Client: The target is small ribosomal subunit protein bS16, part of the bacterial ribosome.

Target sequence: MIKLRLKRYGKKREASYRIVAMTSLSRREGRPLEELGFYNPRTDETRLDVPAIVRRLQQGAQPTRTVRNILQKANVFEQLKSRSNAEPNSSESEPEPVS

Starting antibody Fv: VH: QVQLVQSGAEVKKPGASVKVSCKASGYTFTEYAISWVRQAPGQGLEWMGVIRDGDSTSYAQKLQGRVTMTTDTSTSTAYMELRSLRSDDTAVYYCARLFVMAFEVWGQGTTVTVSS VL: DIQMTQSPSSLSASVGDRVTITCRASEDTDKVLSWYQQKPGKAPKLLIYADDKLETGVPSRFSGSGSGTDFTLTISSLQPEDFATYYCQQYSDGSTFGQGTKLEIK

Computed backbone of the complex, before any changes:
């Protein structure tokens, strides 16, 4: 099973985090399969590789609660669905201009 | 359009094996995991397992040792083989495409009847 | 072992009624919940994913809510095509479905 979790980087009082894909069994080794983004809890700064995160979710990766909350704040789940719905065969009317 | 088309119905005797196919079209096959879900007559849905890109699988604990899931990427086809069949394996077997921790696209189902 | 318990197991309702089906997880997990509709002889159809997000092509009379252990599917005004069996599902190290709720006419 692949999990999406935060992995700590930096010093104890200057911690920053990477969002990573890891197997459940590789926890002891601490080597991620893929780095997916960055999170700084002090500044709430978030940078996401959304296409890579989407691919992992499509393969059944399980985000931890903290990662899920980060993805939800960034509207990743909504963005995923919009991209899927905008694929070929979309014959929807052109968007109405805002008046 | 995204479709999952499954092989036809099967009638088997106890102790035999069954292999159900699920041919995908309308998307890049290797980008999505395929799960298998079964439903015994008059019963609810039971998850069987999942196969991911690179042949990574996870199986329901109840089925460990009896089930094998494989893919053929050249034909965009997933397979589920269930061995040592019992009468309580009588069910409709579905393949489903995983998306956002849910099953967005389902095959039409394959009825497998196990009778003595 | 996560168990998903749906309530009620069956109910009878009329066209135009507002219907609520609940789903309870045996543990508070960090997993999301989805809802499916299934008609006899047909595959399940996804209605709601990620707790409260409506699947493409699903009528807006369907809505999902809840978090943690308690989740609800609501149909605001029943239509004839809504009589079916409904399943909740939580994806965790595998997937767990509720036992189903059969929604019948009357």

Where is the site?

Consultant: Numbering each chain sequentially, it spans target helix residues Q58 and Q59, the G60–T64 loop, helical stretches bearing R65, R68, F77, L80 and K81, and the N-terminal M1. All structures and outcomes here are a model's predictions, plausible but unmeasured.

Client: Heavy-chain F99 packs against target L80 and K81, heavy-chain E104 salt-bridges K81, and light-chain Y49 rests on K81. What's the verdict on F99Y, E104Y and Y49Q together?

Consultant: Unfavorable: much weaker predicted binding, with no reliable placement on the target. Disturbing so much around K81 may be responsible.

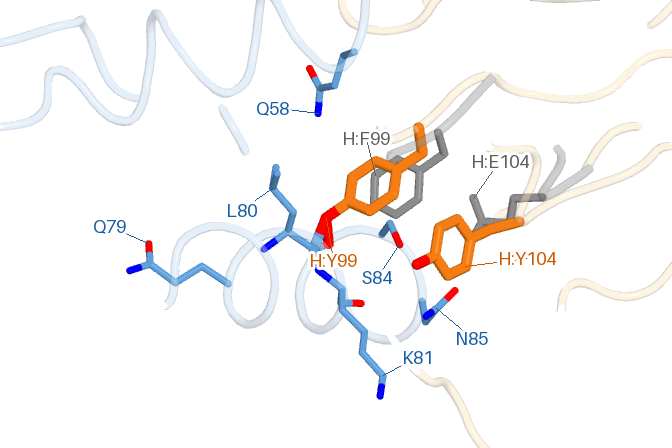
Heavy-chain F99Y and E104Y near target L80 and K81, with old side chains gray, new ones orange and target residues blue. The close-ups each come from a single predicted structure, whose polar contacts are dashed; the discussion ignores those that don't recur across predictions.

Client: Heavy-chain Y32 hydrogen-bonds target Q58, R52 bonds Q59's backbone, and L98 lies against G60. With Y32P, R52S and L98I, is binding tighter, looser or the same?

Consultant: Far looser, the model predicts, and the docking is uncertain. Proline and serine probably cannot replace those bonds.

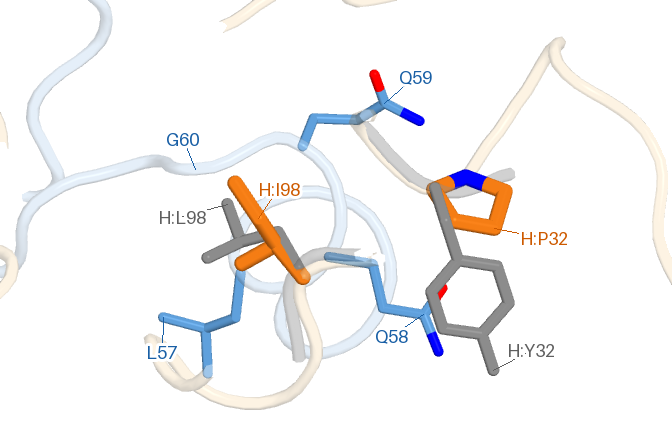
Heavy-chain L98I and Y32P, overlaid on the parent's pose, near target Q58 to G60.

Client: Heavy-chain M101 packs against target P63. Would M101Y, with heavy-chain Y32N and L98S, tighten or loosen the grip?

Consultant: Loosen it greatly, by prediction. No dependable pose emerges, so the cause is unclear.

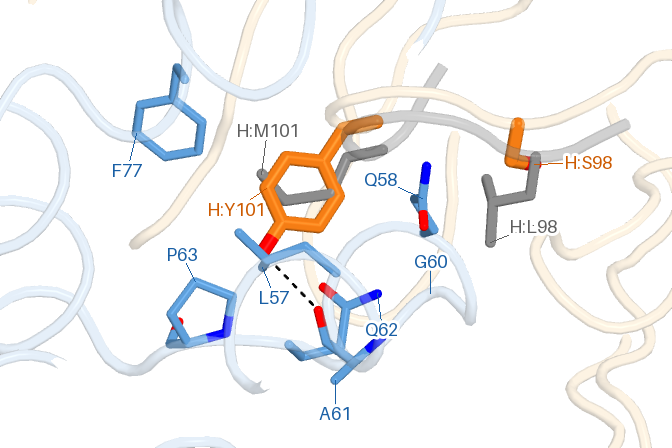
Heavy-chain M101Y and L98S beside target G60 to P63.

Client: Light-chain K31 leans on target Q62, and its backbone bonds R68. If we swap in K31A, does the binder hold differently?

Consultant: Yes, it is predicted to hold better. Alanine hardly touches either, but light-chain D30 gains a salt bridge to R68 and K53 reaches Q72 and F77, although heavy-chain E104 loses K81. Removing a positive charge near R68 probably helps. This becomes the parent.

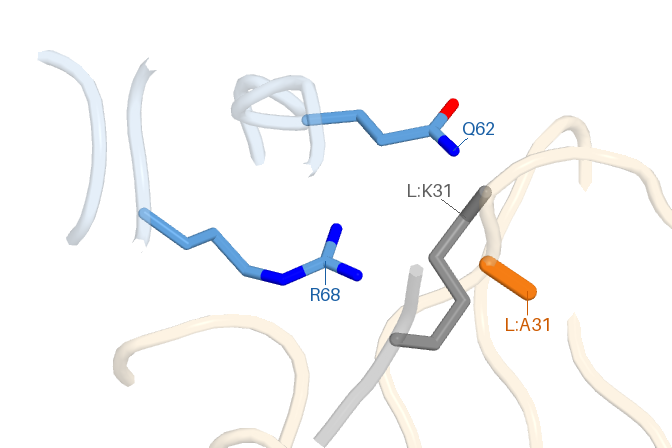
Light-chain K31A beside target Q62 and R68.

Client: Heavy-chain R97 grazes target S84, F99 now packs against Q58 and L80, and light-chain D51 salt-bridges R68. Your verdict on R97F, F99Y and D51P?

Consultant: Unfavorable: much weaker modelled binding. Tyrosine adds a bond to L80's backbone, but the pose shifts, and the R68 bridge and heavy-chain backbone bonds to Q59 disappear. Those losses plausibly outweigh the gain.

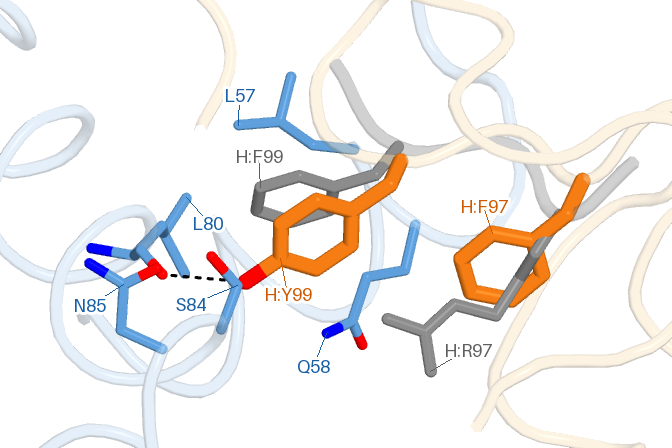
Heavy-chain F99Y and R97F near target Q58, L80 and S84.

Client: Heavy-chain E31 bonds target Q59 through its backbone, and light-chain T29 brushes Q62. E31Q with T29S: tighter, looser or the same?

Consultant: About the same, by prediction. Both contacts persist, presumably because neither depends much on the side chain.

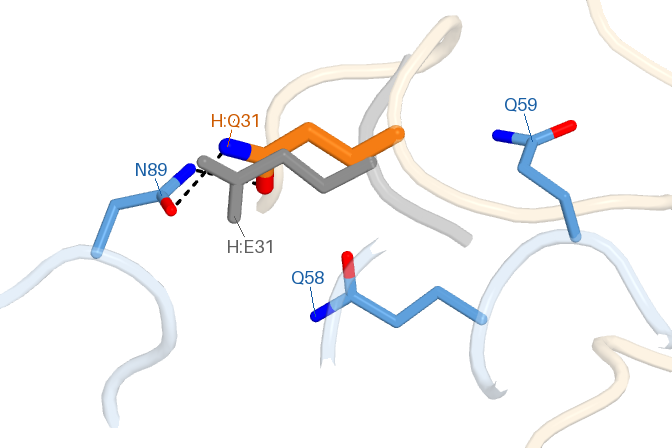
Heavy-chain E31Q near target Q58 and Q59.

Client: Light-chain D30 salt-bridges target R65 and R68, while L54 grazes K81. Would D30Y with L54W tighten or loosen the grip?

Consultant: Neither, the model suggests. Tyrosine merely packs against R65, tryptophan stays peripheral, and the pose shifts, shedding bonds to Q58 and Q59. The contacts don't explain why this costs so little.

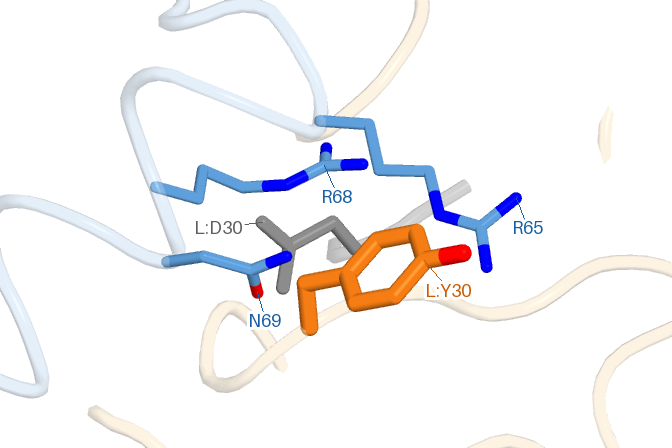
Light-chain D30Y near target R65 and R68, with the parent overlaid on the new pose.

Client: Heavy-chain Y32 bonds target Q58, M101 covers G60 through P63, and light-chain L54 skims K81. Do Y32I, M101I and L54R alter the hold?

Consultant: Not really; the prediction is as before. I32 packs against Q58 and S84, I101 keeps only Q62, and R54 finds no lasting partner. New light-chain backbone bonds to R65 and R68 may compensate.

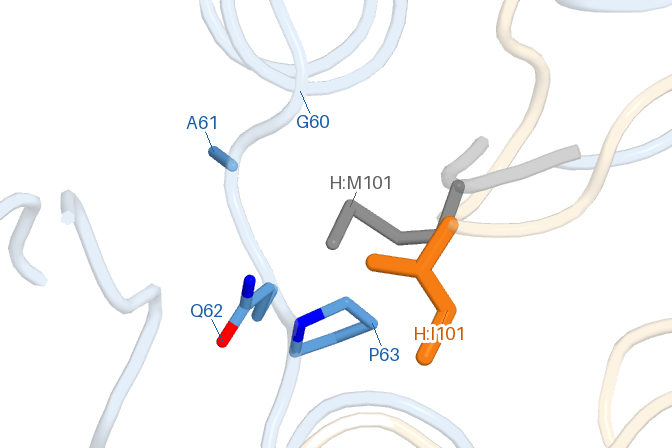
Heavy-chain M101I beside target G60 to P63.

Client: What's the verdict on heavy-chain Y32M alone, at that same Q58 contact?

Consultant: Unfavorable: weaker predicted binding. Methionine still packs against Q58 but loses the hydrogen bond. That may matter, although isoleucine lacked it too and was tolerated alongside other changes.

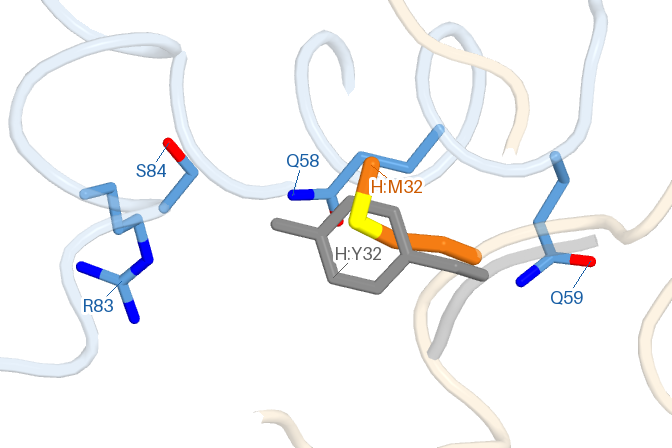
Heavy-chain Y32M near target Q58 and Q59.

Client: Heavy-chain D53's backbone bonds target Q59; light-chain Y49 and L54 lightly touch F77 and K81, respectively. D53R, Y49F and L54F: tighter, looser or the same?

Consultant: The same, as modelled. Both phenylalanines contact K81, to no evident benefit. The Q59 bond survives the charge reversal, probably because it uses the backbone.

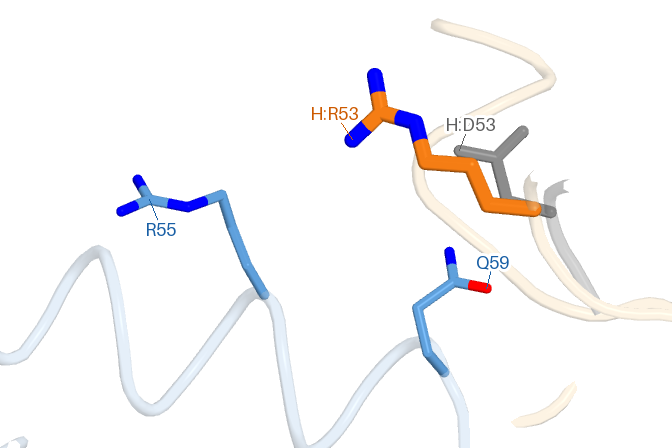
Heavy-chain D53R near target R55 and Q59.

Client: Heavy-chain F99 packs against target Q58 and L80, and V100 against L57 and F77. Would F99L with V100A tighten or loosen the grip?

Consultant: Tighten it, the model predicts. Leucine keeps those contacts and adds L57, while alanine bonds L57 backbone to backbone. Heavy-chain E104 regains K81, and light-chain Y49 settles against F77. Smaller side chains may let the loop sit closer. Both changes enter the parent.

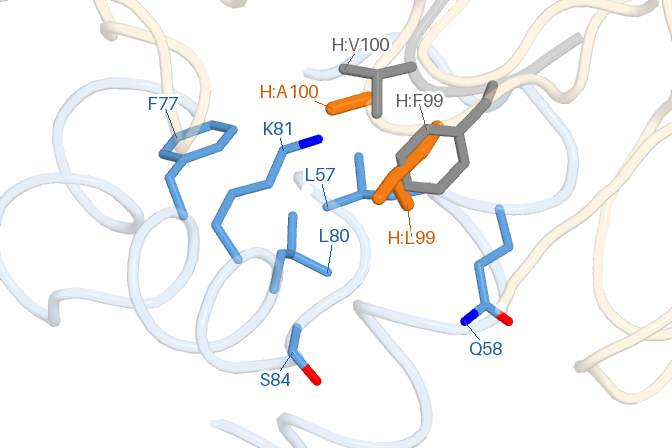
Heavy-chain F99L and V100A near target L57, F77 and L80.

Client: Heavy-chain S58 has no lasting contact, M101 packs against target A61 through P63, and light-chain Y91 grazes G60 and Q62. Do S58E, M101G and Y91S alter the hold?

Consultant: Yes, it is expected to hold better. The pose shifts: E58 bonds target M1's backbone, S91 packs against M1, and G101 bonds A61 backbone to backbone. Less bulk plausibly permits this fit, though no change is isolated. All three carry forward.

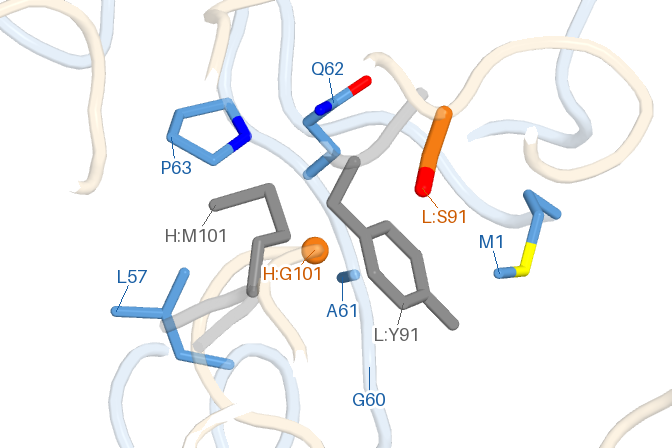
Heavy-chain M101G and light-chain Y91S near target M1 and A61 to P63.

Client: Heavy-chain G101 has that A61 bond, and light-chain D52 salt-bridges target R68. Your verdict on G101D with D52N?

Consultant: Unfavorable: weaker computed binding. D101 bonds Q62 instead, N52 keeps only a hydrogen bond to R68, and light-chain V32 loses Q62 and P63. Crowding or lost charge pairing could explain it.

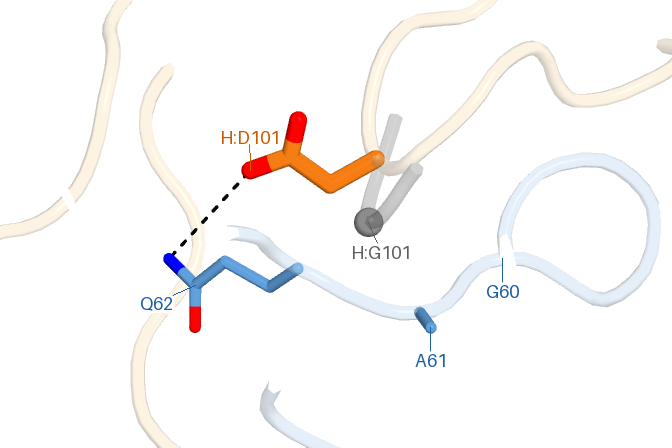
Heavy-chain G101D beside target A61 and Q62.

Client: Heavy-chain E31's backbone bonds target Q59, and E104 pairs with K81. E31N with E104W: tighter, looser or the same?

Consultant: Looser, by prediction. N31 keeps its bond, but tryptophan only packs against K81, and heavy-chain G101 loses A61. The missing salt bridge is the likelier cause.

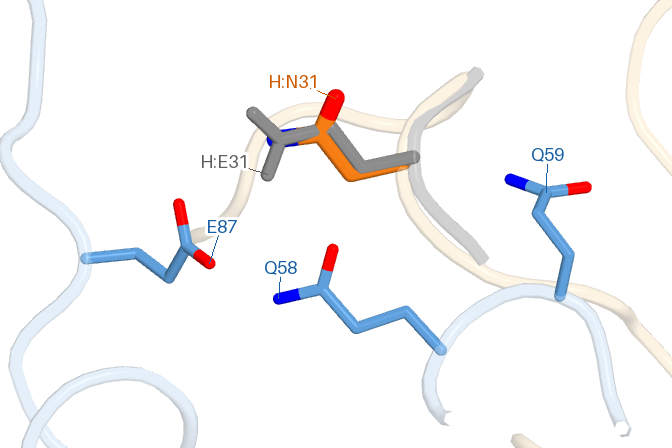
Heavy-chain E31N near target Q58 and Q59.

Client: Heavy-chain A100 has its backbone bond to target L57, and E104 its K81 bridge. Would A100P with E104Q tighten or loosen the grip?

Consultant: Loosen it sharply, as modelled. Proline packs against L57, F77 and L80, but the L57 and A61 bonds vanish, and glutamine leaves K81. Proline's lack of a backbone NH may compound the lost charge.

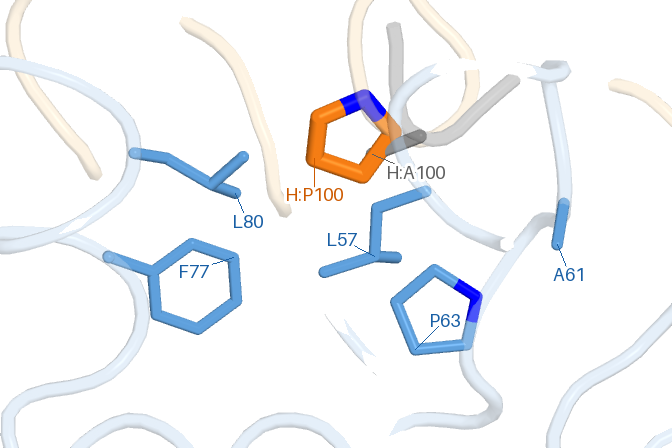
Heavy-chain A100P among target L57, F77 and L80.

Client: Heavy-chain R52 bonds target Q59's backbone, and light-chain Y49 packs against F77 and K81. Do R52T and Y49R alter the hold?

Consultant: Yes, it is predicted to lose hold. Threonine only packs against Q59, R49 has no stable contact, and heavy-chain E104's bridge breaks. Arginine near K81 may be repelled.

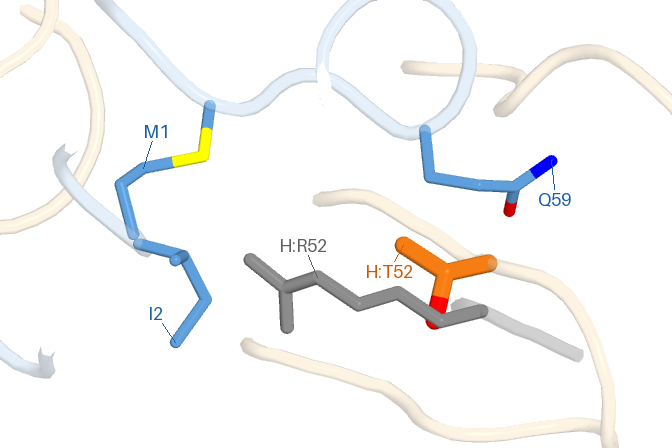
Heavy-chain R52T near target M1 and Q59.

Client: Heavy-chain Y32 and R52 bond target Q58 and Q59, and light-chain D51 salt-bridges R65 and R68. Your verdict on Y32I, R52N and D51N?

Consultant: Unfavorable: weaker predicted binding. N52 preserves its bond, but I32 only packs, N51 disengages, and heavy-chain backbone bonds to Q59 disappear. Losses on both chains probably contribute.

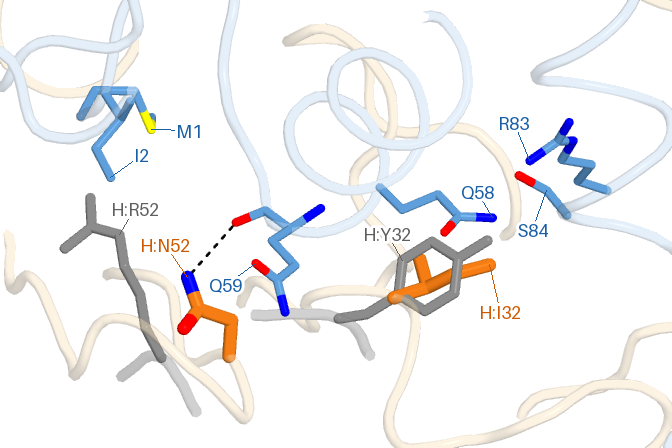
Heavy-chain Y32I and R52N near target Q58 and Q59.

Client: Which candidate is best overall?

Consultant: The one combining heavy-chain S58E, F99L, V100A and M101G with light-chain K31A and Y91S. It is predicted to bind far better than the start, with a confidently modelled interface.

Final sequences: VH: QVQLVQSGAEVKKPGASVKVSCKASGYTFTEYAISWVRQAPGQGLEWMGVIRDGDSTEYAQKLQGRVTMTTDTSTSTAYMELRSLRSDDTAVYYCARLLAGAFEVWGQGTTVTVSS VL: DIQMTQSPSSLSASVGDRVTITCRASEDTDAVLSWYQQKPGKAPKLLIYADDKLETGVPSRFSGSGSGTDFTLTISSLQPEDFATYYCQQSSDGSTFGQGTKLEIK

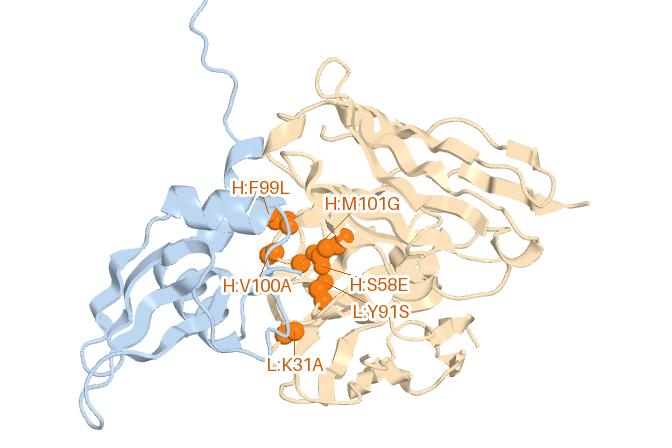
The final complex, target pale blue and binder pale orange, with changed side chains as orange spheres.

Client: So what does this target want?

Consultant: The predictions favor a compact heavy-chain CDR3: leucine at 99 against target L80, then alanine and glycine whose backbones bond L57 and A61. They favor heavy-chain Y32 and R52 at target Q58 and Q59, supported by backbone bonds from positions 31 and 53, where side chains seem to matter less. Heavy-chain E58 and a small light-chain residue 91 suit target M1.

Acidic side chains suit the target's positive patches: light-chain D51 and D52 around R65 and R68, and heavy-chain E104 and light-chain E55 at K81, with aromatic light-chain Y49 against F77. The predictions argue against lysine at light-chain 31 and, less certainly because the changes came in groups, against prolines at the interface, tyrosine at heavy-chain 99, and neutralizing light-chain D51, D52 or heavy-chain E104.